# A nanobody against the helical face of a ribonuclease P protein

A phenylalanine on a helix, surrounded by polar and charged neighbours, marks this site on the ribonuclease P protein component from Desulfobotulus. The binder is a nanobody (VHH), with three variable loops called CDR1, CDR2 and CDR3.

Target sequence: MQGFFTKGDRLRKRGAFVKLSKTGTKVHSRYFLALFSGNAFSRPRVGITASRKVGNAVKRNRIKRLVREYFRTCGKMQVTGCLDIHVIAKREVVDQTSDRIFSSLQDLFEKIERRSGDLSA

Starting nanobody sequence: QLQLVESGGGLVQAGGSMRLSCAASGSSFTKADGWHRQAPGKQRELVAAILLGRGNYDDSVKGRFTISRDNTKNTVYLQMNSLKVEDTAVYYCARIEFTYDGAYDYWGQGTQVTVSS

Predicted structure:
């Protein structure tokens, strides 16, 4: 049995994305931007955007899948706060290997953890 | 066909230490290795995972457990220190391989860890 990426783990509502775009904390890694802020739920949630600049539908779905898998296996444990997180793929992610994508995600989530810890202090 | 073989479980006194091993074949794919545990009457939970040399831990085991990988032996370890009775569970080794067309999960059969007071 594997770790679960449940319906509640997804950031889905337009209002939550709008709130993040206006008031969220921003961090960057080589292939991703993230916007995040605290939430009123008992768990972190993640939403993923991959626009047409990162490729066709097959390529975009691969990127979204890799971000979800990273969150399920590592990212949920990396962050200790109850955060809403919007992960946005940059153009530079096009055709990158899974190793490079995961390395960029590790850096991104490390920065999220560091910045969320600073804000809560 | 990838097979994961756990070893190192058994009985240990509270406060003691134990190392679990998980032998698995090598792979050129990106992979996340982890340890899950299932106590009686509870759901299986992820306790530690390693990806690209970085370990991540559940809060209940942080500072006490360490996951590591030896690529030359194709073996993943879970070093468990300062063991508590609540760490009693069946421990499962798991791997996810990330290929171009999917993510494939592999599980060991599990090894019992019993912590006595």
């Amino acid at each position: 049995m594997q770790g679960f990426f449940t319906k509640g783990d997804r950031l889905r509502k337009r209002g939550a994305f709008v709130k993040l775009s206006k008031t969220g904390t921003k961090v960057h890694s080589r292939y991703f931007l993230a916007l995040f802020s605290g939430n009123a739920f008992s768990r972190p949630r993640v939403g993923i955007t991959a626009s047409r600049k990162v490729g066709n539908a097959v390529k975009r779905n691969r990127i979204k899948r890799l971000v979800r898998e990273y969150f399920r296996t590592c990212g949920k444990m990396q962050v200790t706060g109850c955060l809403d997180i919007h992960v946005i793929a940059k153009r530079e992610v096009v055709d990158q290997t899974s190793d490079r994508i995961f390395s960029s995600l590790q850096d991104l989530f490390e920065k999220i953890e560091r910045r969320s810890g600073d804000l809560s202090a | 066909q990838l097979q994961l073989v756990e070893s190192g479980g058994g009985l240990v006194q509270a406060g003691g230490s134990m190392r679990l091993s998980c032998a698995a074949s090598g792979s050129s794919f990106t992979k996340a290795d982890g340890w899950h545990r299932q106590a009686p009457g509870k759901q299986r939970e992820l306790v530690a995972a390693i990806l690209l040399g970085r370990g991540n831990y559940d809060d209940s085991v942080k500072g006490r457990f360490t996951i590591s990988r030896d690529n030359t032996k194709n073996t993943v370890y879970l070093q468990m220190n300062s063991l508590k009775v609540e760490d009693t569970a069946v421990y499962y080794c798991a791997r996810i391989e990330f290929t171009y067309d999917g993510a494939y999960d592999y599980w060991g059969q599990g090894t019992q860890v019993t912590v006595s007071s």

All structures and effects on binding here are computed rather than measured, reflecting how a structure prediction model rates the interface. Residues are numbered sequentially along each chain, not by an antibody scheme. Every substitution is in the nanobody, and each variant is built on, and compared with, the best design so far.

## The loops around the target's Phe102 and Met77

What happens with Leu52 to Gln, at a CDR2 residue resting against the target's Phe102 and Ser103?

Predicted affinity falls, and the leucine stays. The variant cannot be placed reliably on the target, but a polar amide is probably a poorer partner than leucine for an aromatic ring.

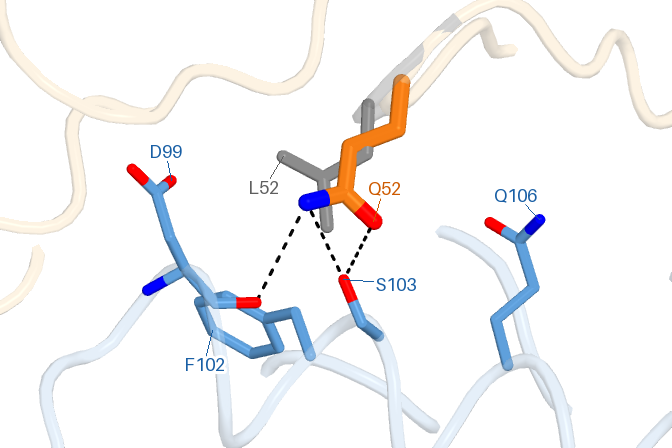
Leu52 to Gln, with the old side chain in gray, the new one in orange, and the target's Asp99, Phe102, Ser103 and Gln106 in blue. Only one of the repeated predictions is pictured each time, with dashes for its possible hydrogen bonds; the description keeps to bonds found in a majority of the models.

How do Thr30 to Ile and Arg54 to Tyr fare together?

Thr30, in CDR1, hydrogen bonds to the side chain and backbone of the target's Asp99 and touches its Phe102. Arg54, in CDR2, lies along the target's Gln78 and Gln106 and forms a salt bridge with its Glu110. The modelled interaction gets much weaker, so the pair is dropped. No trustworthy structure emerges. Both substitutions remove polar bonding groups, and either could be responsible.

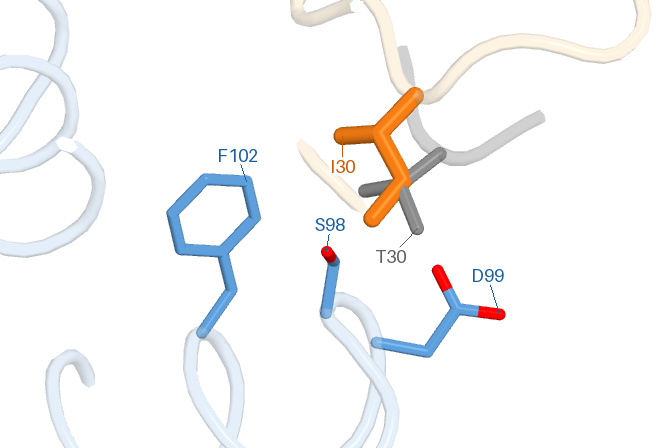
Thr30 to Ile beside the target's Ser98, Asp99 and Phe102.

What does Phe98 to Ile do in CDR3, where the ring meets the target's Glu69 and Phe102?

It is predicted to be strongly deleterious and is not kept. The new contacts are uncertain. Since isoleucine is also hydrophobic, the ring's size and flat shape seem to matter.

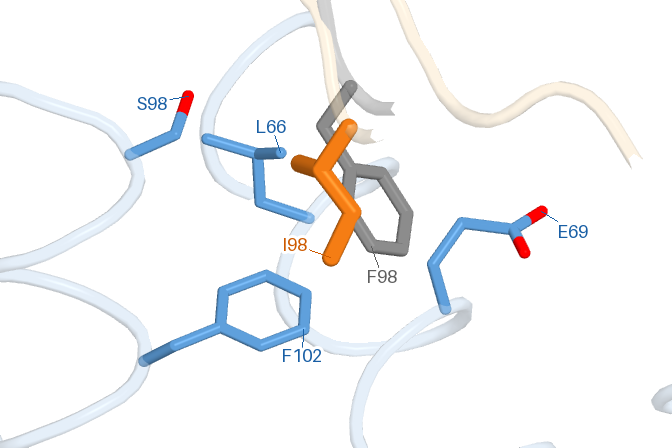
Phe98 to Ile among the target's Leu66, Glu69, Ser98 and Phe102.

What comes of pairing Asn56 to Ser with Asp105 to Thr?

Asn56, in CDR2, leans on the target's Met77, while Asp105, in CDR3, only grazes the target's Arg72. Predicted affinity is lower, and the starting design stands. Without a dependable model of the complex, the loss cannot be traced to either substitution.

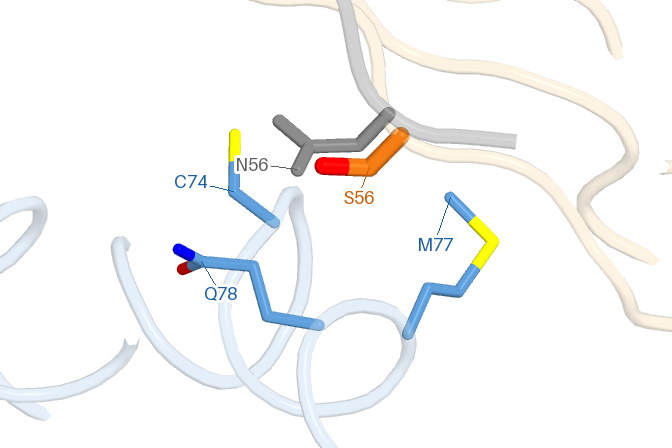
Asn56 to Ser near the target's Cys74, Met77 and Gln78.

How does Phe98 to His affect the contact with the target's Glu69 and Phe102?

Predicted affinity falls steeply, so phenylalanine remains. The binding geometry is unresolved. Histidine is flat but smaller and more polar, which together with the isoleucine result suggests a need for a large, nonpolar ring.

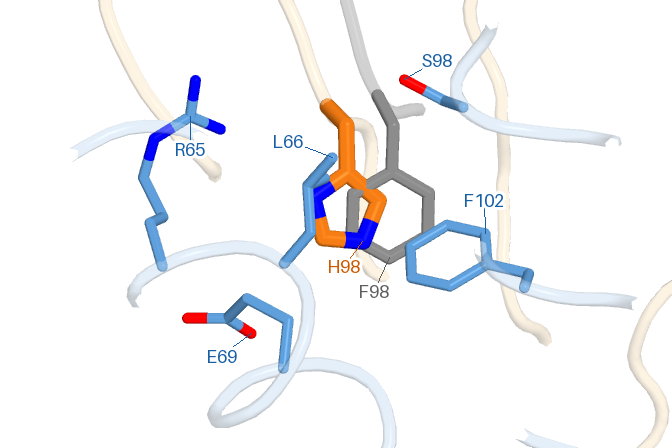
Phe98 to His with the target's Arg65, Leu66, Glu69 and Phe102.

What about Leu52 to Pro, again beside the target's Phe102 and Ser103?

The modelled interaction becomes far weaker, and the variant is set aside. Its placement is unreliable, but proline has less reach than leucine and restricts the backbone, so it may both lose packing and distort CDR2.

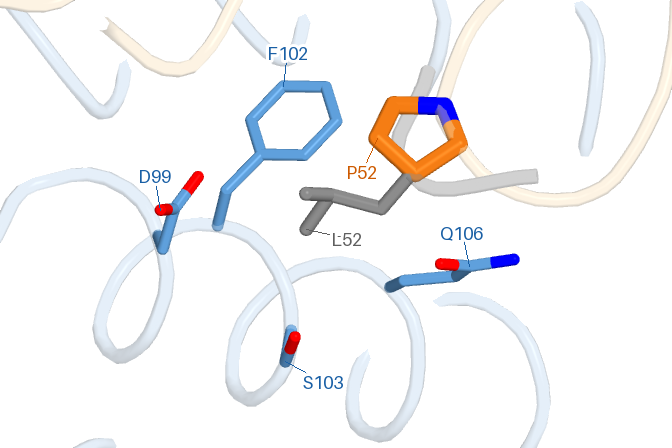
Leu52 to Pro facing the target's Asp99, Phe102, Ser103 and Gln106.

What follows from Tyr57 to Arg, at a CDR2 residue that just brushes the target's Met77?

Predicted affinity is about the same, and tyrosine is retained. The arginine lies against Met77 and hydrogen bonds to its backbone, and the nanobody shifts. The backbones of its Thr99 and Tyr100 gain hydrogen bonds to the target's Ser98 and Arg62, respectively, while its Thr30 loses a bond to the target's Asp99 and some packing. Gains and losses plausibly cancel.

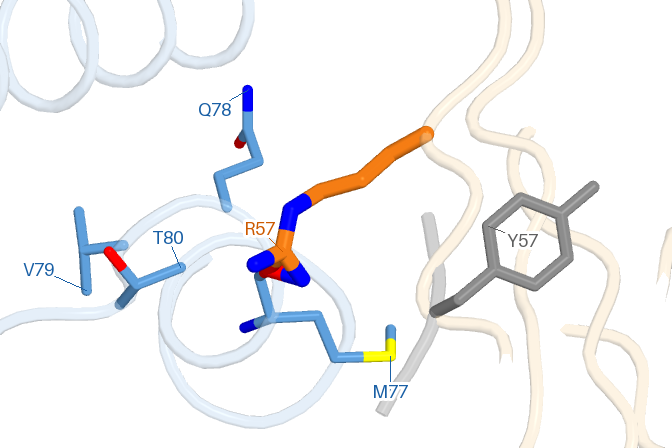
Tyr57 to Arg, with the old binder laid onto the new pose, near the target's Met77, Gln78, Val79 and Thr80.

## CDR3 beside the target's Arg65 and Glu69

What is the effect of Ala103 to Asn, where a methyl group in CDR3 touches the target's Glu69?

Predicted affinity rises sharply, making this the best design so far. Asn103 hydrogen bonds to the target's Arg65 and Glu69 and rests against the arginine. The nanobody's Thr30, Asn56 and Ile96 also gain contact with the target's Ser98, Cys74 and Glu69, respectively. An amide both donates and accepts hydrogen bonds, which probably suits a spot between opposite charges.

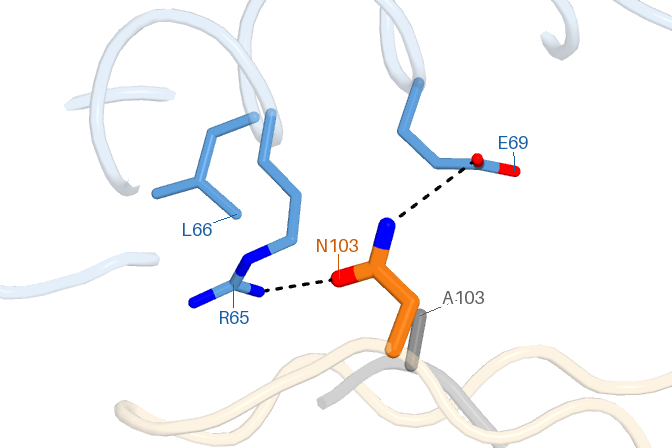
Ala103 to Asn beside the target's Arg65, Leu66 and Glu69.

How does the design respond to Ile96 to Leu, at a CDR3 residue now touching the target's Glu69?

The substitution is predicted to be deleterious, and isoleucine stays. Leucine contacts the target's Met1 instead. The two side chains are the same size, so the position of the branch likely determines the fit.

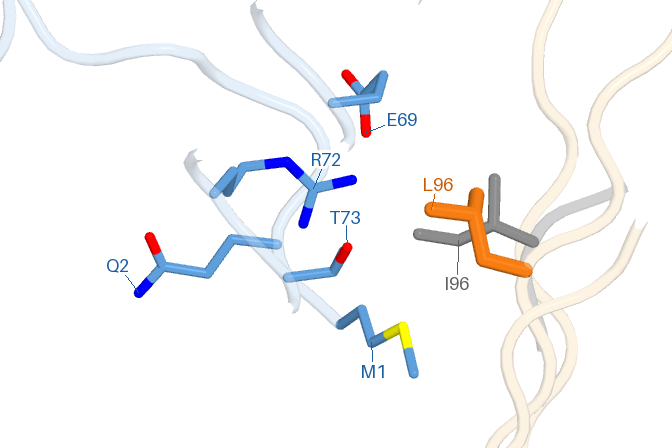
Ile96 to Leu with the target's Met1, Glu69, Arg72 and Thr73.

What does Asn103 to Tyr do at the position linking the target's Arg65 and Glu69?

Predicted affinity is much lower, so asparagine is kept. Tyrosine touches both residues but hydrogen bonds to neither. Although the backbone of the nanobody's Asp101 gains a bond to Arg65, its Thr30, Ile96 and Phe98 each lose packing. The bulky ring seems to unsettle the surrounding fit.

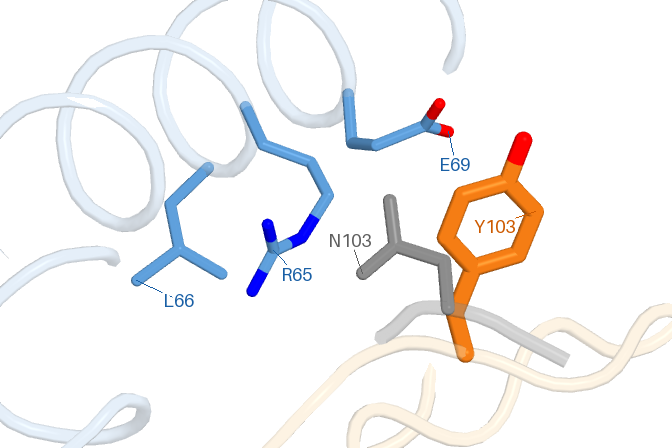
Asn103 to Tyr against the target's Arg65, Leu66 and Glu69.

## The surface around the target's Cys74 and Gln106

What if Asn56 to Ser comes with Gly102 to Ser?

Asn56 now touches the target's Cys74 and Met77, and Gly102, in CDR3, hydrogen bonds through its backbone to the target's Arg65. The modelled interaction gets stronger, and both serines are carried forward. Ser56 keeps only the Met77 contact, Ser102 keeps the backbone bond, and the nanobody's Arg54 leaves the target's Gln78. These contacts do not explain the gain, and neither substitution is tested alone.

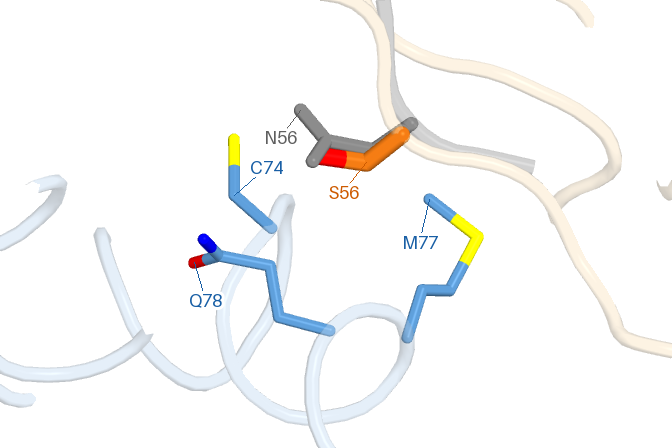
Asn56 to Ser alongside the target's Cys74, Met77 and Gln78.

What does Ala32 to Ile change, at a CDR1 position with no consistent target contact?

Predicted affinity is higher, and Ile32 joins the best design so far. It reaches the target's Thr73 and Cys74, while the nanobody's Leu51 gains packing against the target's Gln106. The larger hydrophobic side chain probably fills space that alanine leaves empty.

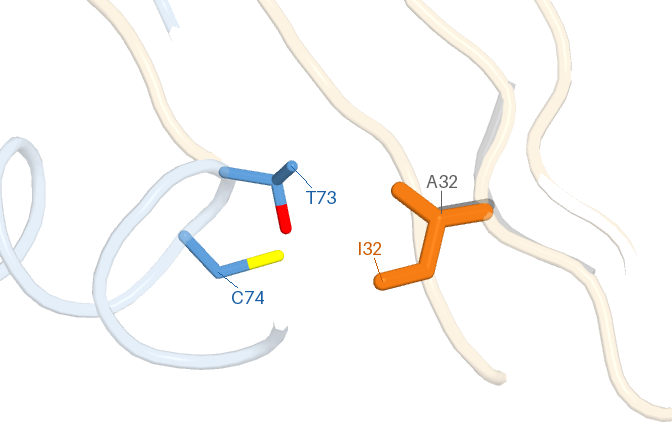
Ala32 to Ile next to the target's Thr73 and Cys74.

How does Arg54 to Gly turn out?

The arginine lies against the target's Gln106, hydrogen bonds to that residue's backbone and pairs with the target's Glu110. Predicted affinity falls a long way, and arginine stays. Glycine makes no lasting contact, and the nanobody's Leu51 loses its hold on the target's Cys74 and Gln106. Arginine thus appears to brace CDR2, though glycine's flexibility may add to the loss.

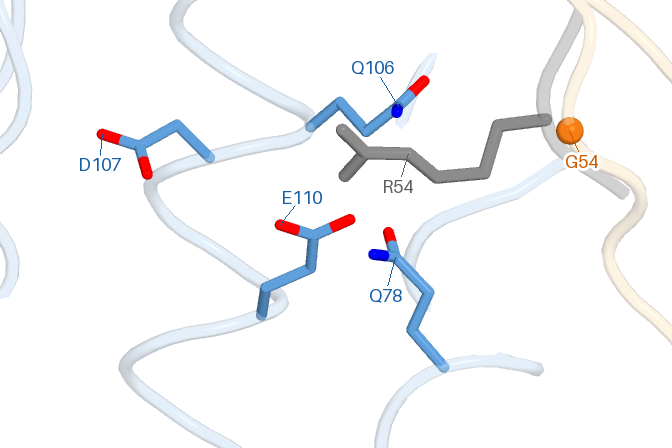
Arg54 to Gly near the target's Gln78, Gln106, Asp107 and Glu110.

What results from combining Thr30 to Met and Ser56 to Arg?

Thr30 hydrogen bonds to the target's Asp99 and touches its Ser98 and Phe102, while Ser56 meets the target's Met77. The pair is predicted to be highly deleterious and is discarded. The model finds no convincing arrangement. Both substitutions put long side chains in place of short ones, so crowding at either position is possible, as is lost hydrogen bonding to Asp99.

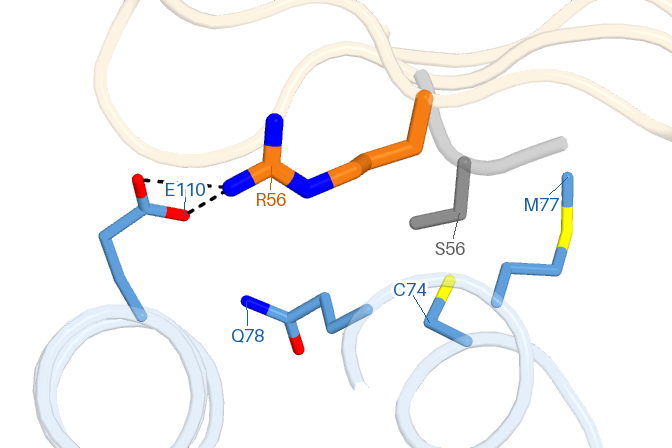
Ser56 to Arg with the target's Cys74, Met77, Gln78 and Glu110.

## The CDR3 tip and the edge of CDR2

How does Asn103 to Tyr behave with Ile32, Ser56 and Ser102 in place?

Here the asparagine touches and hydrogen bonds to the target's Arg65. The modelled interaction gets weaker, and tyrosine is again left out. It contacts the target's Arg65 and Glu69, this time hydrogen bonding to the glutamate. The nanobody's Asp101 gains a backbone bond to Arg65, but its Thr99, Tyr100 and Ser102 lose theirs, which probably outweighs the gains.

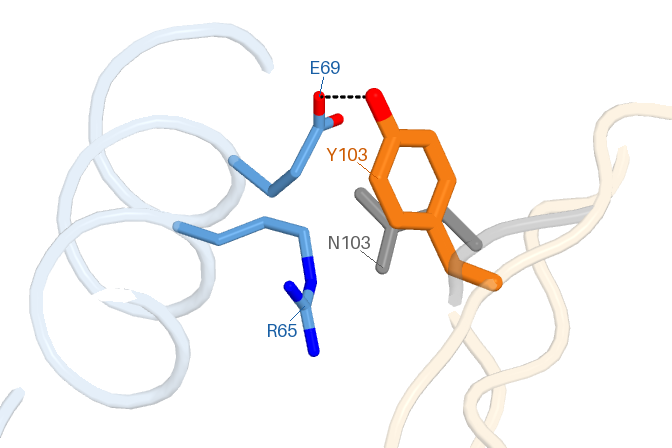
Asn103 to Tyr with the target's Arg65 and Glu69.

What do Tyr100 to Gly and Asn103 to Ala do together?

Tyr100 rests on the target's Arg62, and both its backbone and the Asn103 side chain hydrogen bond to the target's Arg65. Predicted affinity falls, so neither is adopted. Gly100 only skims Arg62, and Ala103 only skims the target's Met1. The nanobody's Thr99 and Ser102 lose their bonds to Arg65, and its Ile32 parts from the target's Cys74. This fits the earlier preference for asparagine over alanine, although glycine's share is unknown.

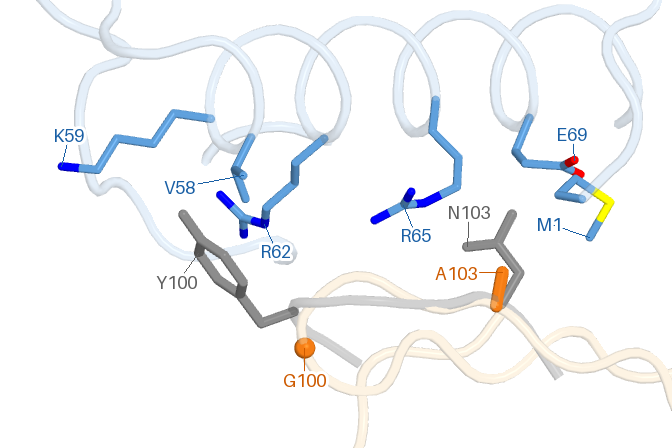
Tyr100 to Gly and Asn103 to Ala near the target's Met1, Arg62, Arg65 and Glu69.

Where does Asp58 to Tyr lead, at a CDR2 residue in faint contact with the target's Met77?

It is predicted to be roughly neutral and is not carried forward. Tyrosine has equally little contact with Met77, and the nanobody's Ile32 loses touch with the target's Cys74. The position is probably too peripheral for a ring to add much.

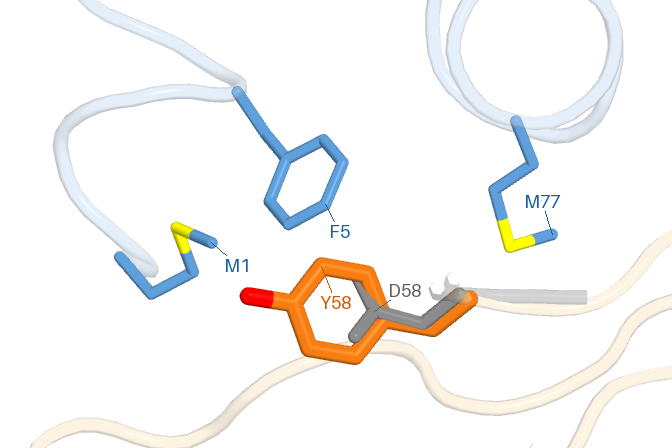
Asp58 to Tyr with the target's Met1, Phe5 and Met77.

What happens when Tyr100 to Pro accompanies Asn103 to Asp?

Both original residues hydrogen bond to the target's Arg65, and the tyrosine also lies against the target's Arg62. Predicted affinity is lower, and the pair is not kept. Pro100 scarcely reaches either arginine. Asp103 forms a salt bridge with Arg65 but sits close to the target's negatively charged Glu69, and the nanobody's Ser102 loses its backbone bond to Arg65. Charge repulsion, lost tyrosine packing or a stiffer loop could each contribute.

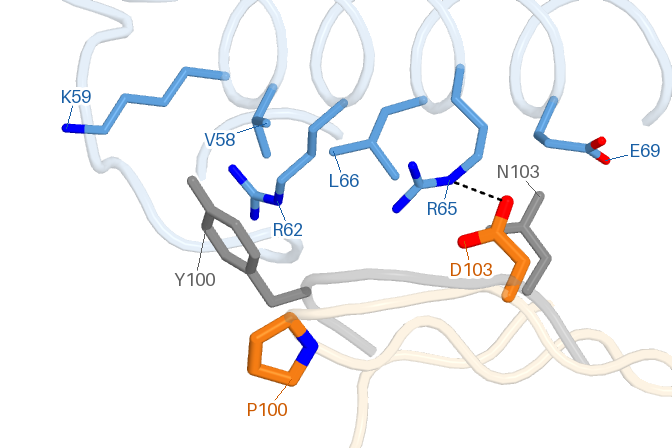
Tyr100 to Pro and Asn103 to Asp beside the target's Arg62, Arg65, Leu66 and Glu69.

## The whole interface

Which design comes out best overall?

It carries Ala32 to Ile, Asn56 to Ser, Gly102 to Ser and Ala103 to Asn. Its predicted affinity is far higher than that of the starting design, and its interface is modelled with confidence.

Final nanobody sequence: QLQLVESGGGLVQAGGSMRLSCAASGSSFTKIDGWHRQAPGKQRELVAAILLGRGSYDDSVKGRFTISRDNTKNTVYLQMNSLKVEDTAVYYCARIEFTYDSNYDYWGQGTQVTVSS

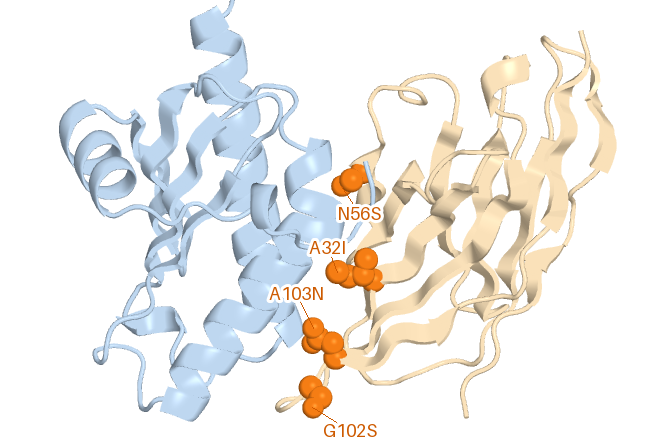
The final complex, with the target in pale blue, the nanobody in pale orange and the side chains that differ from the start as orange spheres.

What does this target want from a binder?

The predictions favor hydrophobic side chains around the target's Phe102, supplied by the nanobody's Leu51, Leu52 and Phe98. Polar anchors flank them: Thr30 bonds to the target's Asp99, and the long, positive Arg54 reaches the target's Gln106 and Glu110. Along the target's Thr73, Cys74 and Met77, the favored design places a branched hydrophobic Ile32, the framework residue Leu46 and a small Ser56.

Beside the target's Arg65 and Glu69, the predictions prefer a compact, neutral amide at nanobody position 103, with Ile96 retained and the CDR3 backbone at Thr99, Tyr100 and Ser102 hydrogen bonding to the arginine.

In the nanobody, they disfavor glutamine or proline at 52, glycine at 54, leucine at 96, smaller or more polar replacements at 98, and a bulky ring at 103. Replacing Thr30 or Tyr100, or introducing Arg56 or Asp103, also looks unfavorable, though that evidence comes only from paired substitutions. The substitutions tried at 57 and 58 bring no predicted benefit.